The target is a DUF3572 domain-containing protein from Erythrobacteraceae. The binder, a nanobody, is modelled against a largely helical site that mixes acidic and polar side chains with hydrophobic ones.

Target sequence: MGDKYSYEKAFTIPQPPDSRFEDNSLSAQTLALAAIGWLVGDAERAERYMAMTGLDPDALRNGLADDAVLASILEFLTNYEPDLIKAAEALATTPEEIVAAHQELAQ

Starting nanobody: EVQLVESGGGLVQPGGSLRLSCAASGFTFSDYKMSWVRQAPGKGLEWIGRILKIGIADYNPSLKSLVTISRDNSKNTLYLQMNSLRAEDTATYYCARDTDGYGTNVGSIDGLDYWGQGTTVTVSS

The two are predicted to dock like this:
Amino acid sequence: MGDKYSYEKAFTIPQPPDSRFEDNSLSAQTLALAAIGWLVGDAERAERYMAMTGLDPDALRNGLADDAVLASILEFLTNYEPDLIKAAEALATTPEEIVAAHQELAQ
Amino acid sequence: EVQLVESGGGLVQPGGSLRLSCAASGFTFSDYKMSWVRQAPGKGLEWIGRILKIGIADYNPSLKSLVTISRDNSKNTLYLQMNSLRAEDTATYYCARDTDGYGTNVGSIDGLDYWGQGTTVTVSS
């Protein structure tokens, strides 16, 4: 397997939550952190996200405790439904849960 | 040509409920997100929410508890259900076609390319 540059190597990203968890007490923050982990695994998607938000990799990394940054991650997904659907599948959740988490963080 | 026609407005008592409809024509309705926006007399435009092509709605946080957006793609119709109405909900209500794409923030009206003429809701005793 050849080495590919990945934004994941440039960031310290928390482990995504286990979506098989039967207690649906997952926080919107936890879902957003899982979503950025998925998002940065694709260099083109990560670059589009960075361009949309104006964040560079350092600003993103330093902002992962900031609800505004976390909301922007989910907003990016809700603005393009093919990626929303792919992210929901990858995170073993639903598009509805991602939209709900975005709404919670954007308050 | 793209046309959006709102209906269902009128006078309603405080605490009442009302459902608005938006009939869409001139485009493939199921291919587009749709938004509701309102404008109270003498005020600016206020984005209410949107509904995705797959039928999931996303709301202005300040209005989320008061409204429900739905769509029926087989009838090319967008709906806004409003509950527990108060005098401050008096406004002209517009439906608008929402563009799909990364560069537009949720809640921005800049991404709305076609608008209906609006339907007026008056909440009054």

All structures and effects described here are computed, by predicting each complex and assessing its interface, rather than measured. Each mutant is made from, and compared with, the incumbent, the best design so far. Substitutions are always in the binder.

Problem: What does Thr104→Gly do in CDR3?

Solution: It is predicted to be neutral, and the starting design stays. Both residues hydrogen-bond to target Asn79 through their backbone, which suggests that the threonine side chain is dispensable.

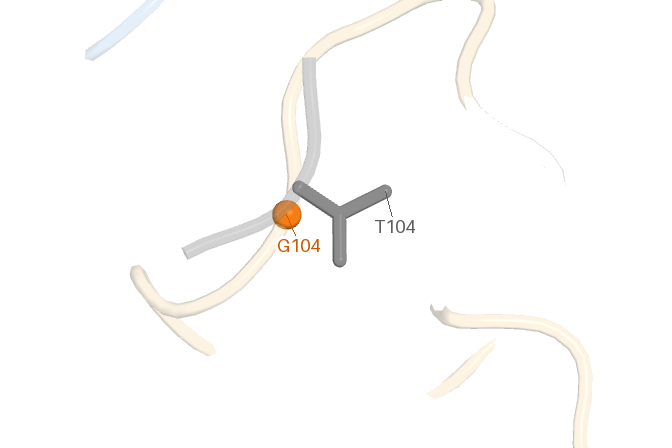
Thr104→Gly, with the old side chain gray and the new residue orange; target residues, blue in close-ups, are too distant to appear here. In every panel, a dashed line is a polar contact in that particular model; the description keeps to bonds found in a majority of the models.

Problem: How do Lys53→Arg and Asp58→Thr fare together in CDR2?

Solution: Predicted binding is far weaker. Lys53 rests against target Glu81 and bonds to it through the backbone, while Asp58 lies against target Val99 and Gln103. The mutant cannot be placed reliably, and neither substitution can be singled out.

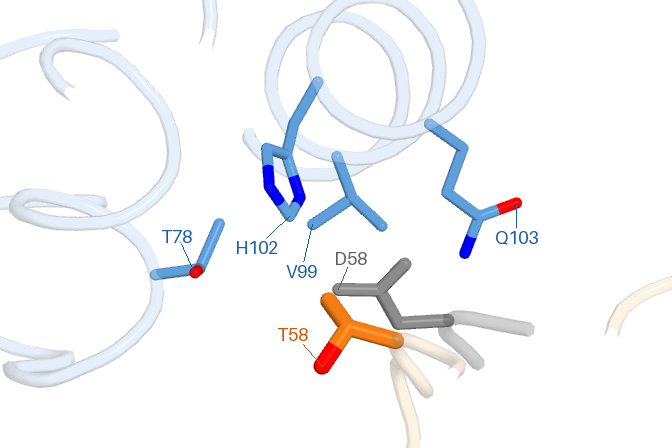
Asp58→Thr beside target Thr78, Val99, His102 and Gln103.

Problem: What follows from Leu52→Phe in CDR2 with Thr104→Ser?

Solution: Predicted affinity falls. Leu52 packs against target Glu81, but the mutant's contacts are uncertain. Since position 104 tolerates glycine, the bulky ring at 52 is the likelier cause.

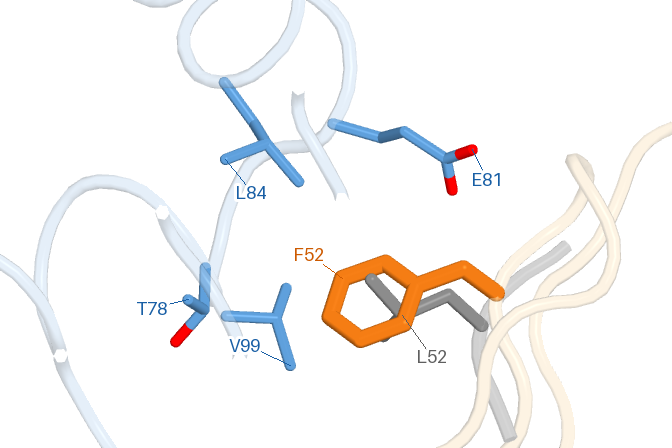
Leu52→Phe among target Thr78, Glu81, Leu84 and Val99.

Problem: What about Leu52→Ile alone?

Solution: This mutant is predicted to bind far worse, and its position on the target is unresolved. Isoleucine matches leucine in size but branches nearer the backbone, so the fit against target Glu81 may depend on shape.

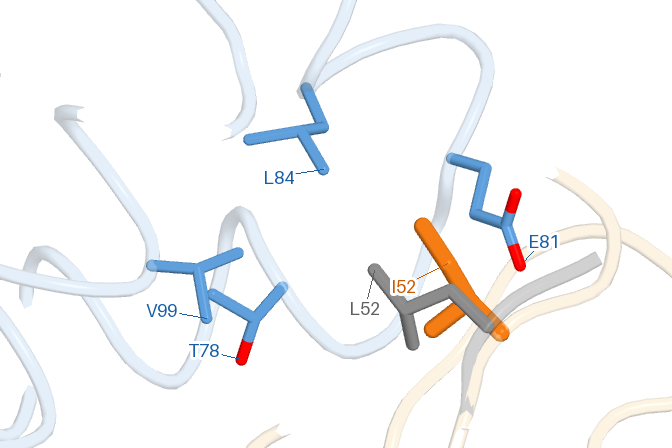
Leu52→Ile laid onto the incumbent's pose, with target Thr78, Glu81, Leu84 and Val99.

Problem: How does Arg50→Asn in CDR2 affect the design?

Solution: It is predicted to be deleterious. Arg50 hydrogen-bonds to target Thr78, including its backbone, and to Asn79. No dependable model of the mutant complex emerges, but asparagine is probably too short to span these partners.

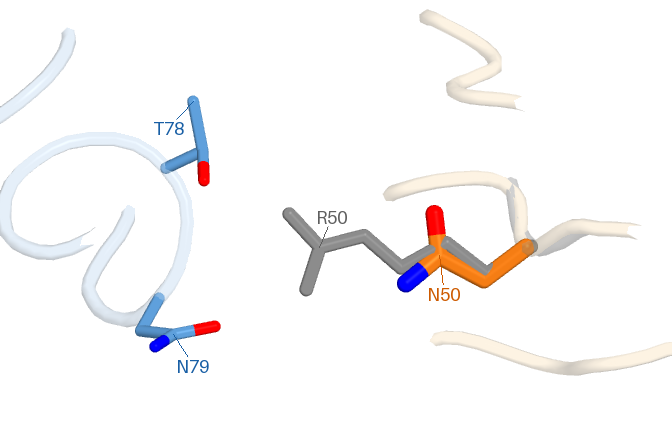
Arg50→Asn laid onto the incumbent's pose, with target Thr78 and Asn79.

Problem: What happens with Asp100→Thr and Asn105→Ala in CDR3?

Solution: Predicted affinity is about the same, so the incumbent stays. Position 100 only grazes target Asn79 either way, and position 105 brushes target Glu75, plus Asn79 as alanine. Both seem peripheral. Binder Asp58 and Pro61 lose their packing against target Gln103 and Gln107, respectively, at no evident net cost.

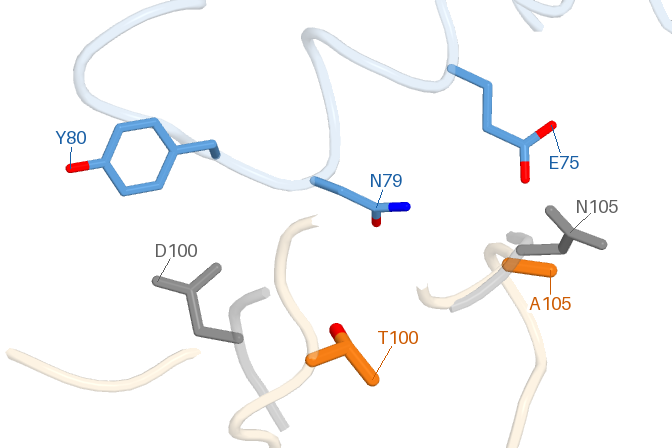
Asn105→Ala and Asp100→Thr near target Glu75, Asn79 and Tyr80.

Problem: Where does Arg50→Lys with Leu52→Tyr lead?

Solution: Predicted affinity falls steeply, and no trustworthy arrangement is found. Lysine keeps the charge but lacks arginine's forked group for bonding to target Thr78 and Asn79, while tyrosine may crowd target Glu81. Either could be responsible.

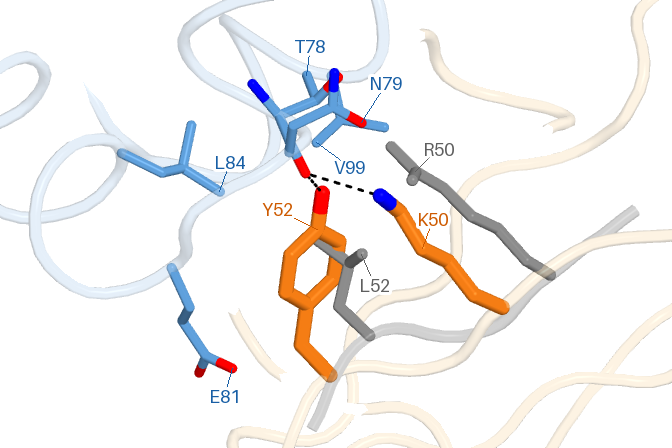
Leu52→Tyr and Arg50→Lys with target Thr78, Asn79, Glu81, Leu84 and Val99.

Problem: What comes of Ile54→Pro in CDR2 plus Asn105→Tyr?

Solution: Predicted binding is much weaker. Ile54 touches target Pro95 and makes a backbone hydrogen bond to target Glu81. Proline lacks an amide hydrogen and could disturb that bond, but the new contacts are unknown, and the bulk added at 105 may also matter.

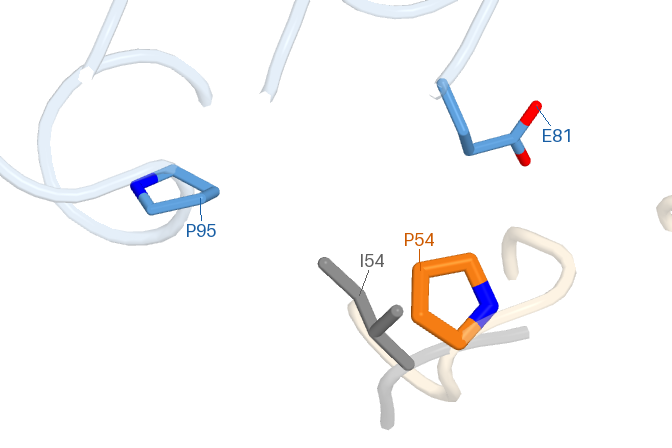
Ile54→Pro beside target Glu81 and Pro95.

Problem: How does CDR3 respond to Gly101→Ala and Tyr102→Phe?

Solution: The pair is predicted to be strongly deleterious. Gly101 hardly reaches target Asn79, whereas Tyr102 lies against target Arg48, Phe76 and Tyr80 and hydrogen-bonds to Asp83. Losing the hydroxyl or glycine's flexibility could explain the result, though the mutant complex is too uncertain to tell.

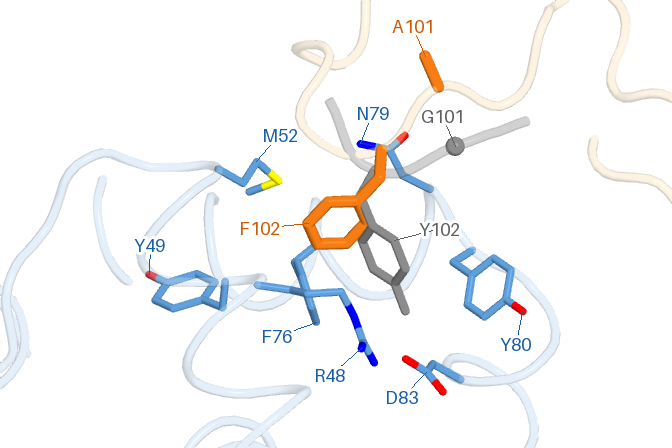
Tyr102→Phe and Gly101→Ala laid onto the incumbent's pose, with target residues including Arg48, Phe76, Tyr80 and Asp83.

Problem: What is the effect of Tyr102→Val with Val106→Gln, also in CDR3?

Solution: The mutant is predicted to bind much worse. Val106 packs against target Glu75 and His102, and its backbone bonds to Glu75. Without a reliable placement, both the lost ring at 102 and the longer, polar side chain at 106 remain plausible causes.

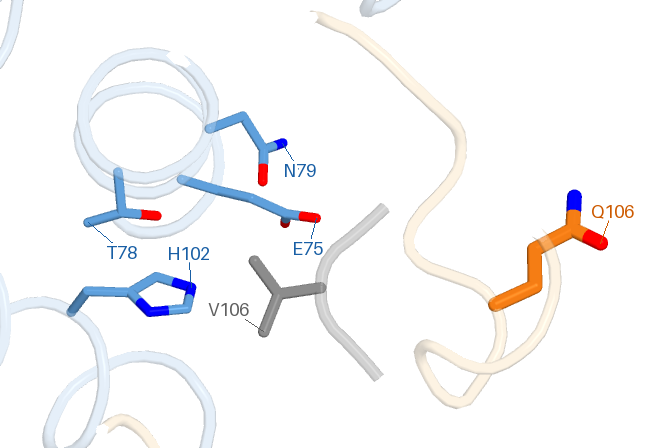
Val106→Gln laid onto the incumbent's pose, with target Glu75, Thr78, Asn79 and His102.

Problem: How does Ile56→Trp in CDR2 fare?

Solution: Predicted affinity falls sharply. Ile56 sits on a target helix, against Pro95, Glu96 and Val99. Tryptophan's contacts cannot be established, but its double ring may be too large for this patch.

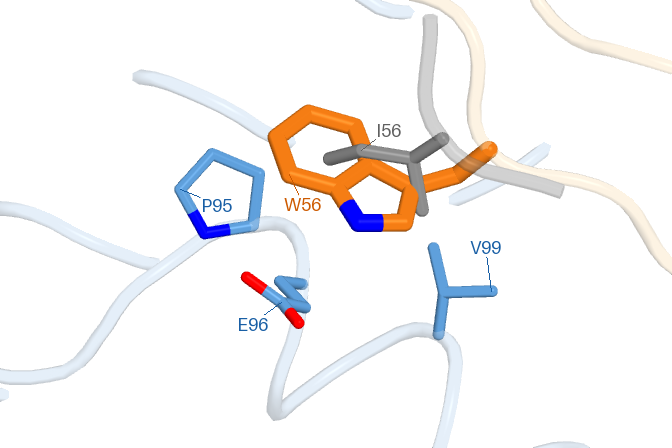
Ile56→Trp with target Pro95, Glu96 and Val99.

Problem: And Ile56→Arg?

Solution: Predicted binding is far weaker, with no convincing docked arrangement. Although arginine could in principle pair with target Glu96, both replacements suggest that this spot prefers a compact hydrophobic side chain.

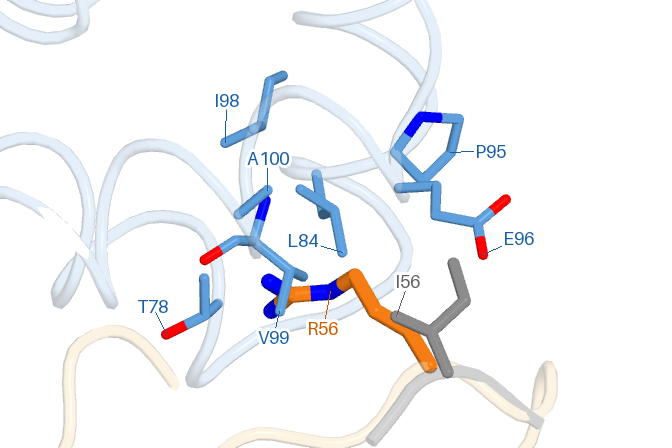
Ile56→Arg laid onto the incumbent's pose, with target residues including Pro95, Glu96 and Val99.

Problem: What happens when Lys33→Tyr in CDR1 accompanies Thr104→Gly?

Solution: Predicted affinity rises, and both substitutions enter the incumbent. Lys33 only skims target Asn79 and Glu81, whereas Tyr33 packs against Glu81 and hydrogen-bonds to it and to the backbone of target Thr78. Gly104 keeps the backbone bond to Asn79 and is neutral alone, so the gain probably comes from tyrosine, which offers both a packing surface and a hydroxyl. Elsewhere, binder Ile54 takes over from Leu52 in packing against Glu81, and Asp58 no longer rests on target Gln103.

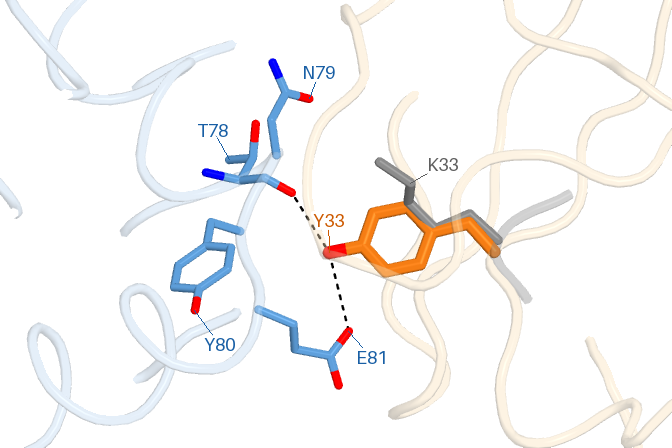
Lys33→Tyr with target Thr78, Asn79, Tyr80 and Glu81.

Problem: How do Lys53→Arg and Tyr102→Gly affect this incumbent?

Solution: The mutant is predicted to bind worse and is set aside. Arg53 keeps lysine's contacts with target Glu81 and adds a salt bridge. However, the incumbent's Tyr102 packs against target Tyr80 and Pro82, while Gly102 merely brushes Asn79. Losing the ring may outweigh the new charge pair.

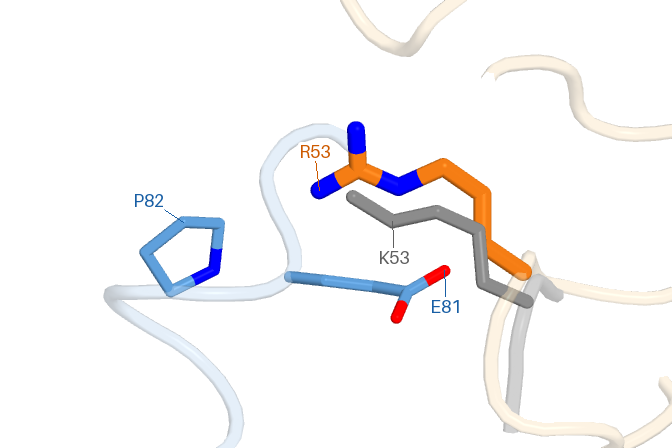
Lys53→Arg beside target Glu81 and Pro82.

Problem: What does Asp58→Gln do alone?

Solution: Predicted binding is stronger, making this the incumbent. Asp58 rests on target Val99, whereas Gln58 packs against and hydrogen-bonds to target Thr78. A longer, neutral amide plausibly reaches this partner more easily and suits an acidic surface. The gain comes despite binder Val106 losing its packing against target His102.

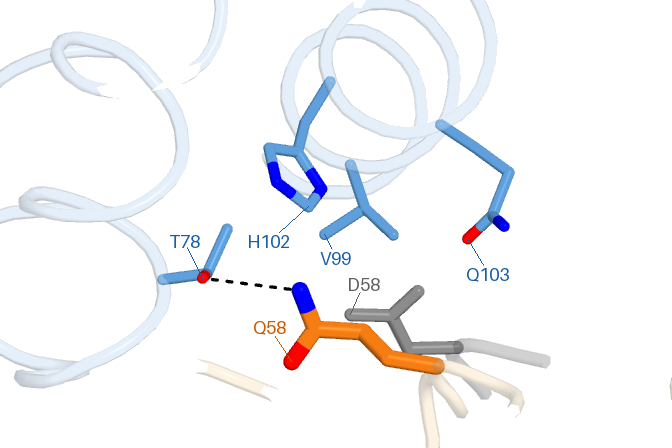
Asp58→Gln with target Thr78, Val99, His102 and Gln103.

Problem: What results from Tyr33→Ile with Lys53→Arg?

Solution: Predicted affinity falls a long way, and the complex cannot be modelled with confidence. Isoleucine's side chain cannot replace Tyr33's hydrogen bonds, here to the backbone of target Thr78 and Glu81. Arg53, also beside Glu81, may share the blame, since it has appeared only in mutants predicted to be weaker.

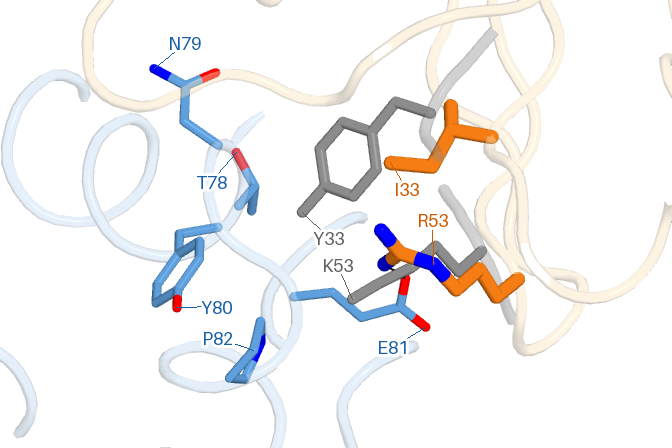
Tyr33→Ile and Lys53→Arg with target Thr78 through Pro82.

Problem: How do Ile54→Ser and Gly101→Asp fare together?

Solution: They are predicted to be beneficial, and both are carried forward. Ser54 trades isoleucine's packing against target Glu81 and Pro95 for a hydrogen bond to Glu81, a natural partner for a hydroxyl. Asp101, like the glycine, scarcely meets target Asn79. Binder Leu52 and Val106 regain their packing against target Glu81 and His102, respectively. Neither substitution is tested alone, so the credit cannot be divided.

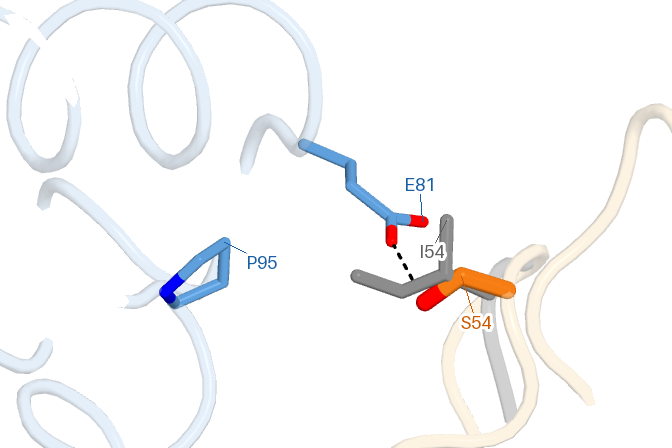
Ile54→Ser beside target Glu81 and Pro95.

Problem: What follows from Leu52→Thr with Gln58→Glu?

Solution: Predicted binding is far weaker. Thr52 still packs against target Glu81 and adds a hydrogen bond. Glu58 leaves target Thr78, lying against Val99 and Gln103 and bonding to His102 and Gln103. Binder Pro61 and Asp101 gain packing against target Gln103 and Tyr80, respectively, while Tyr102 loses target Arg48. These contacts do not readily explain so large a drop, though the lost Thr78 bond, added negative charge or altered shape at 52 may contribute.

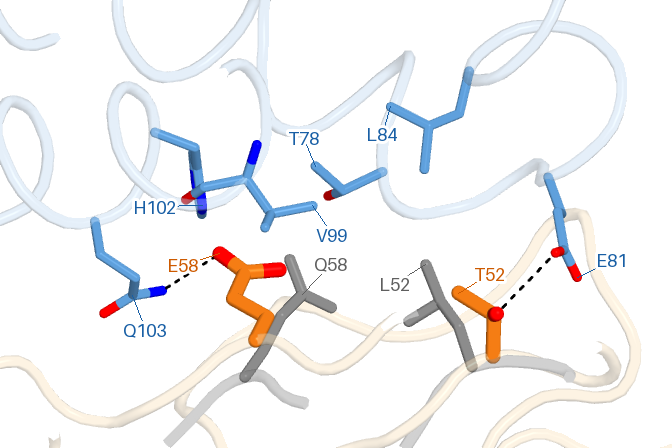
Gln58→Glu and Leu52→Thr with target residues including Thr78, Glu81, His102 and Gln103.

Problem: What is the effect of Leu52→Val?

Solution: It is predicted to be highly deleterious, and the incumbent stands. The mutant has no reliable placement, but valine is shorter and may miss leucine's fit against target Glu81, consistent with a need for a particular shape here.

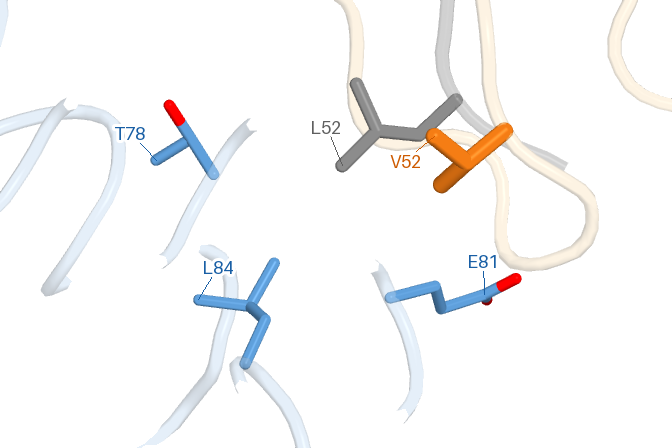
Leu52→Val with target Thr78, Glu81 and Leu84.

The best design overall carries Lys33→Tyr, Ile54→Ser, Asp58→Gln, Gly101→Asp and Thr104→Gly. It is predicted to bind far better than the start, with moderate confidence in the modelled interface.

Final nanobody: EVQLVESGGGLVQPGGSLRLSCAASGFTFSDYYMSWVRQAPGKGLEWIGRILKSGIAQYNPSLKSLVTISRDNSKNTLYLQMNSLRAEDTATYYCARDTDDYGGNVGSIDGLDYWGQGTTVTVSS

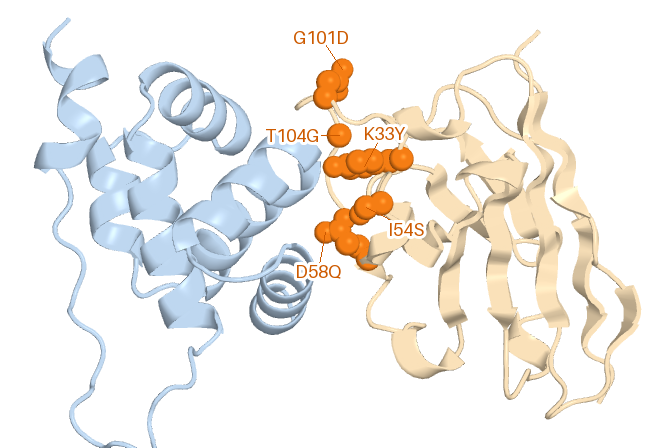
The whole final complex, with the target pale blue, the binder pale orange and the side chains that differ from the start as orange spheres.

The predictions favor a binder that surrounds target Thr78, Asn79 and Glu81 with hydrogen bonds. On the binder, that means tyrosine at 33, arginine at 50, a neutral glutamine at 58 and backbone bonds from 53 and 104, the latter needing no side chain. A small hydroxyl at 54 is favored, at least alongside Asp101. Around this polar centre, the preferred packing comes from leucine at 52, a compact hydrophobic residue at 56 against target Pro95 and Val99, Tyr102 against target Arg48 and Tyr80, and Val106 against target Glu75 and His102.

The predictions most clearly disfavor isoleucine or valine at 52, large side chains at 56 and a short one at 50. Paired substitutions also caution against replacing Tyr33 or Tyr102, putting proline at 54 or returning an acid to 58.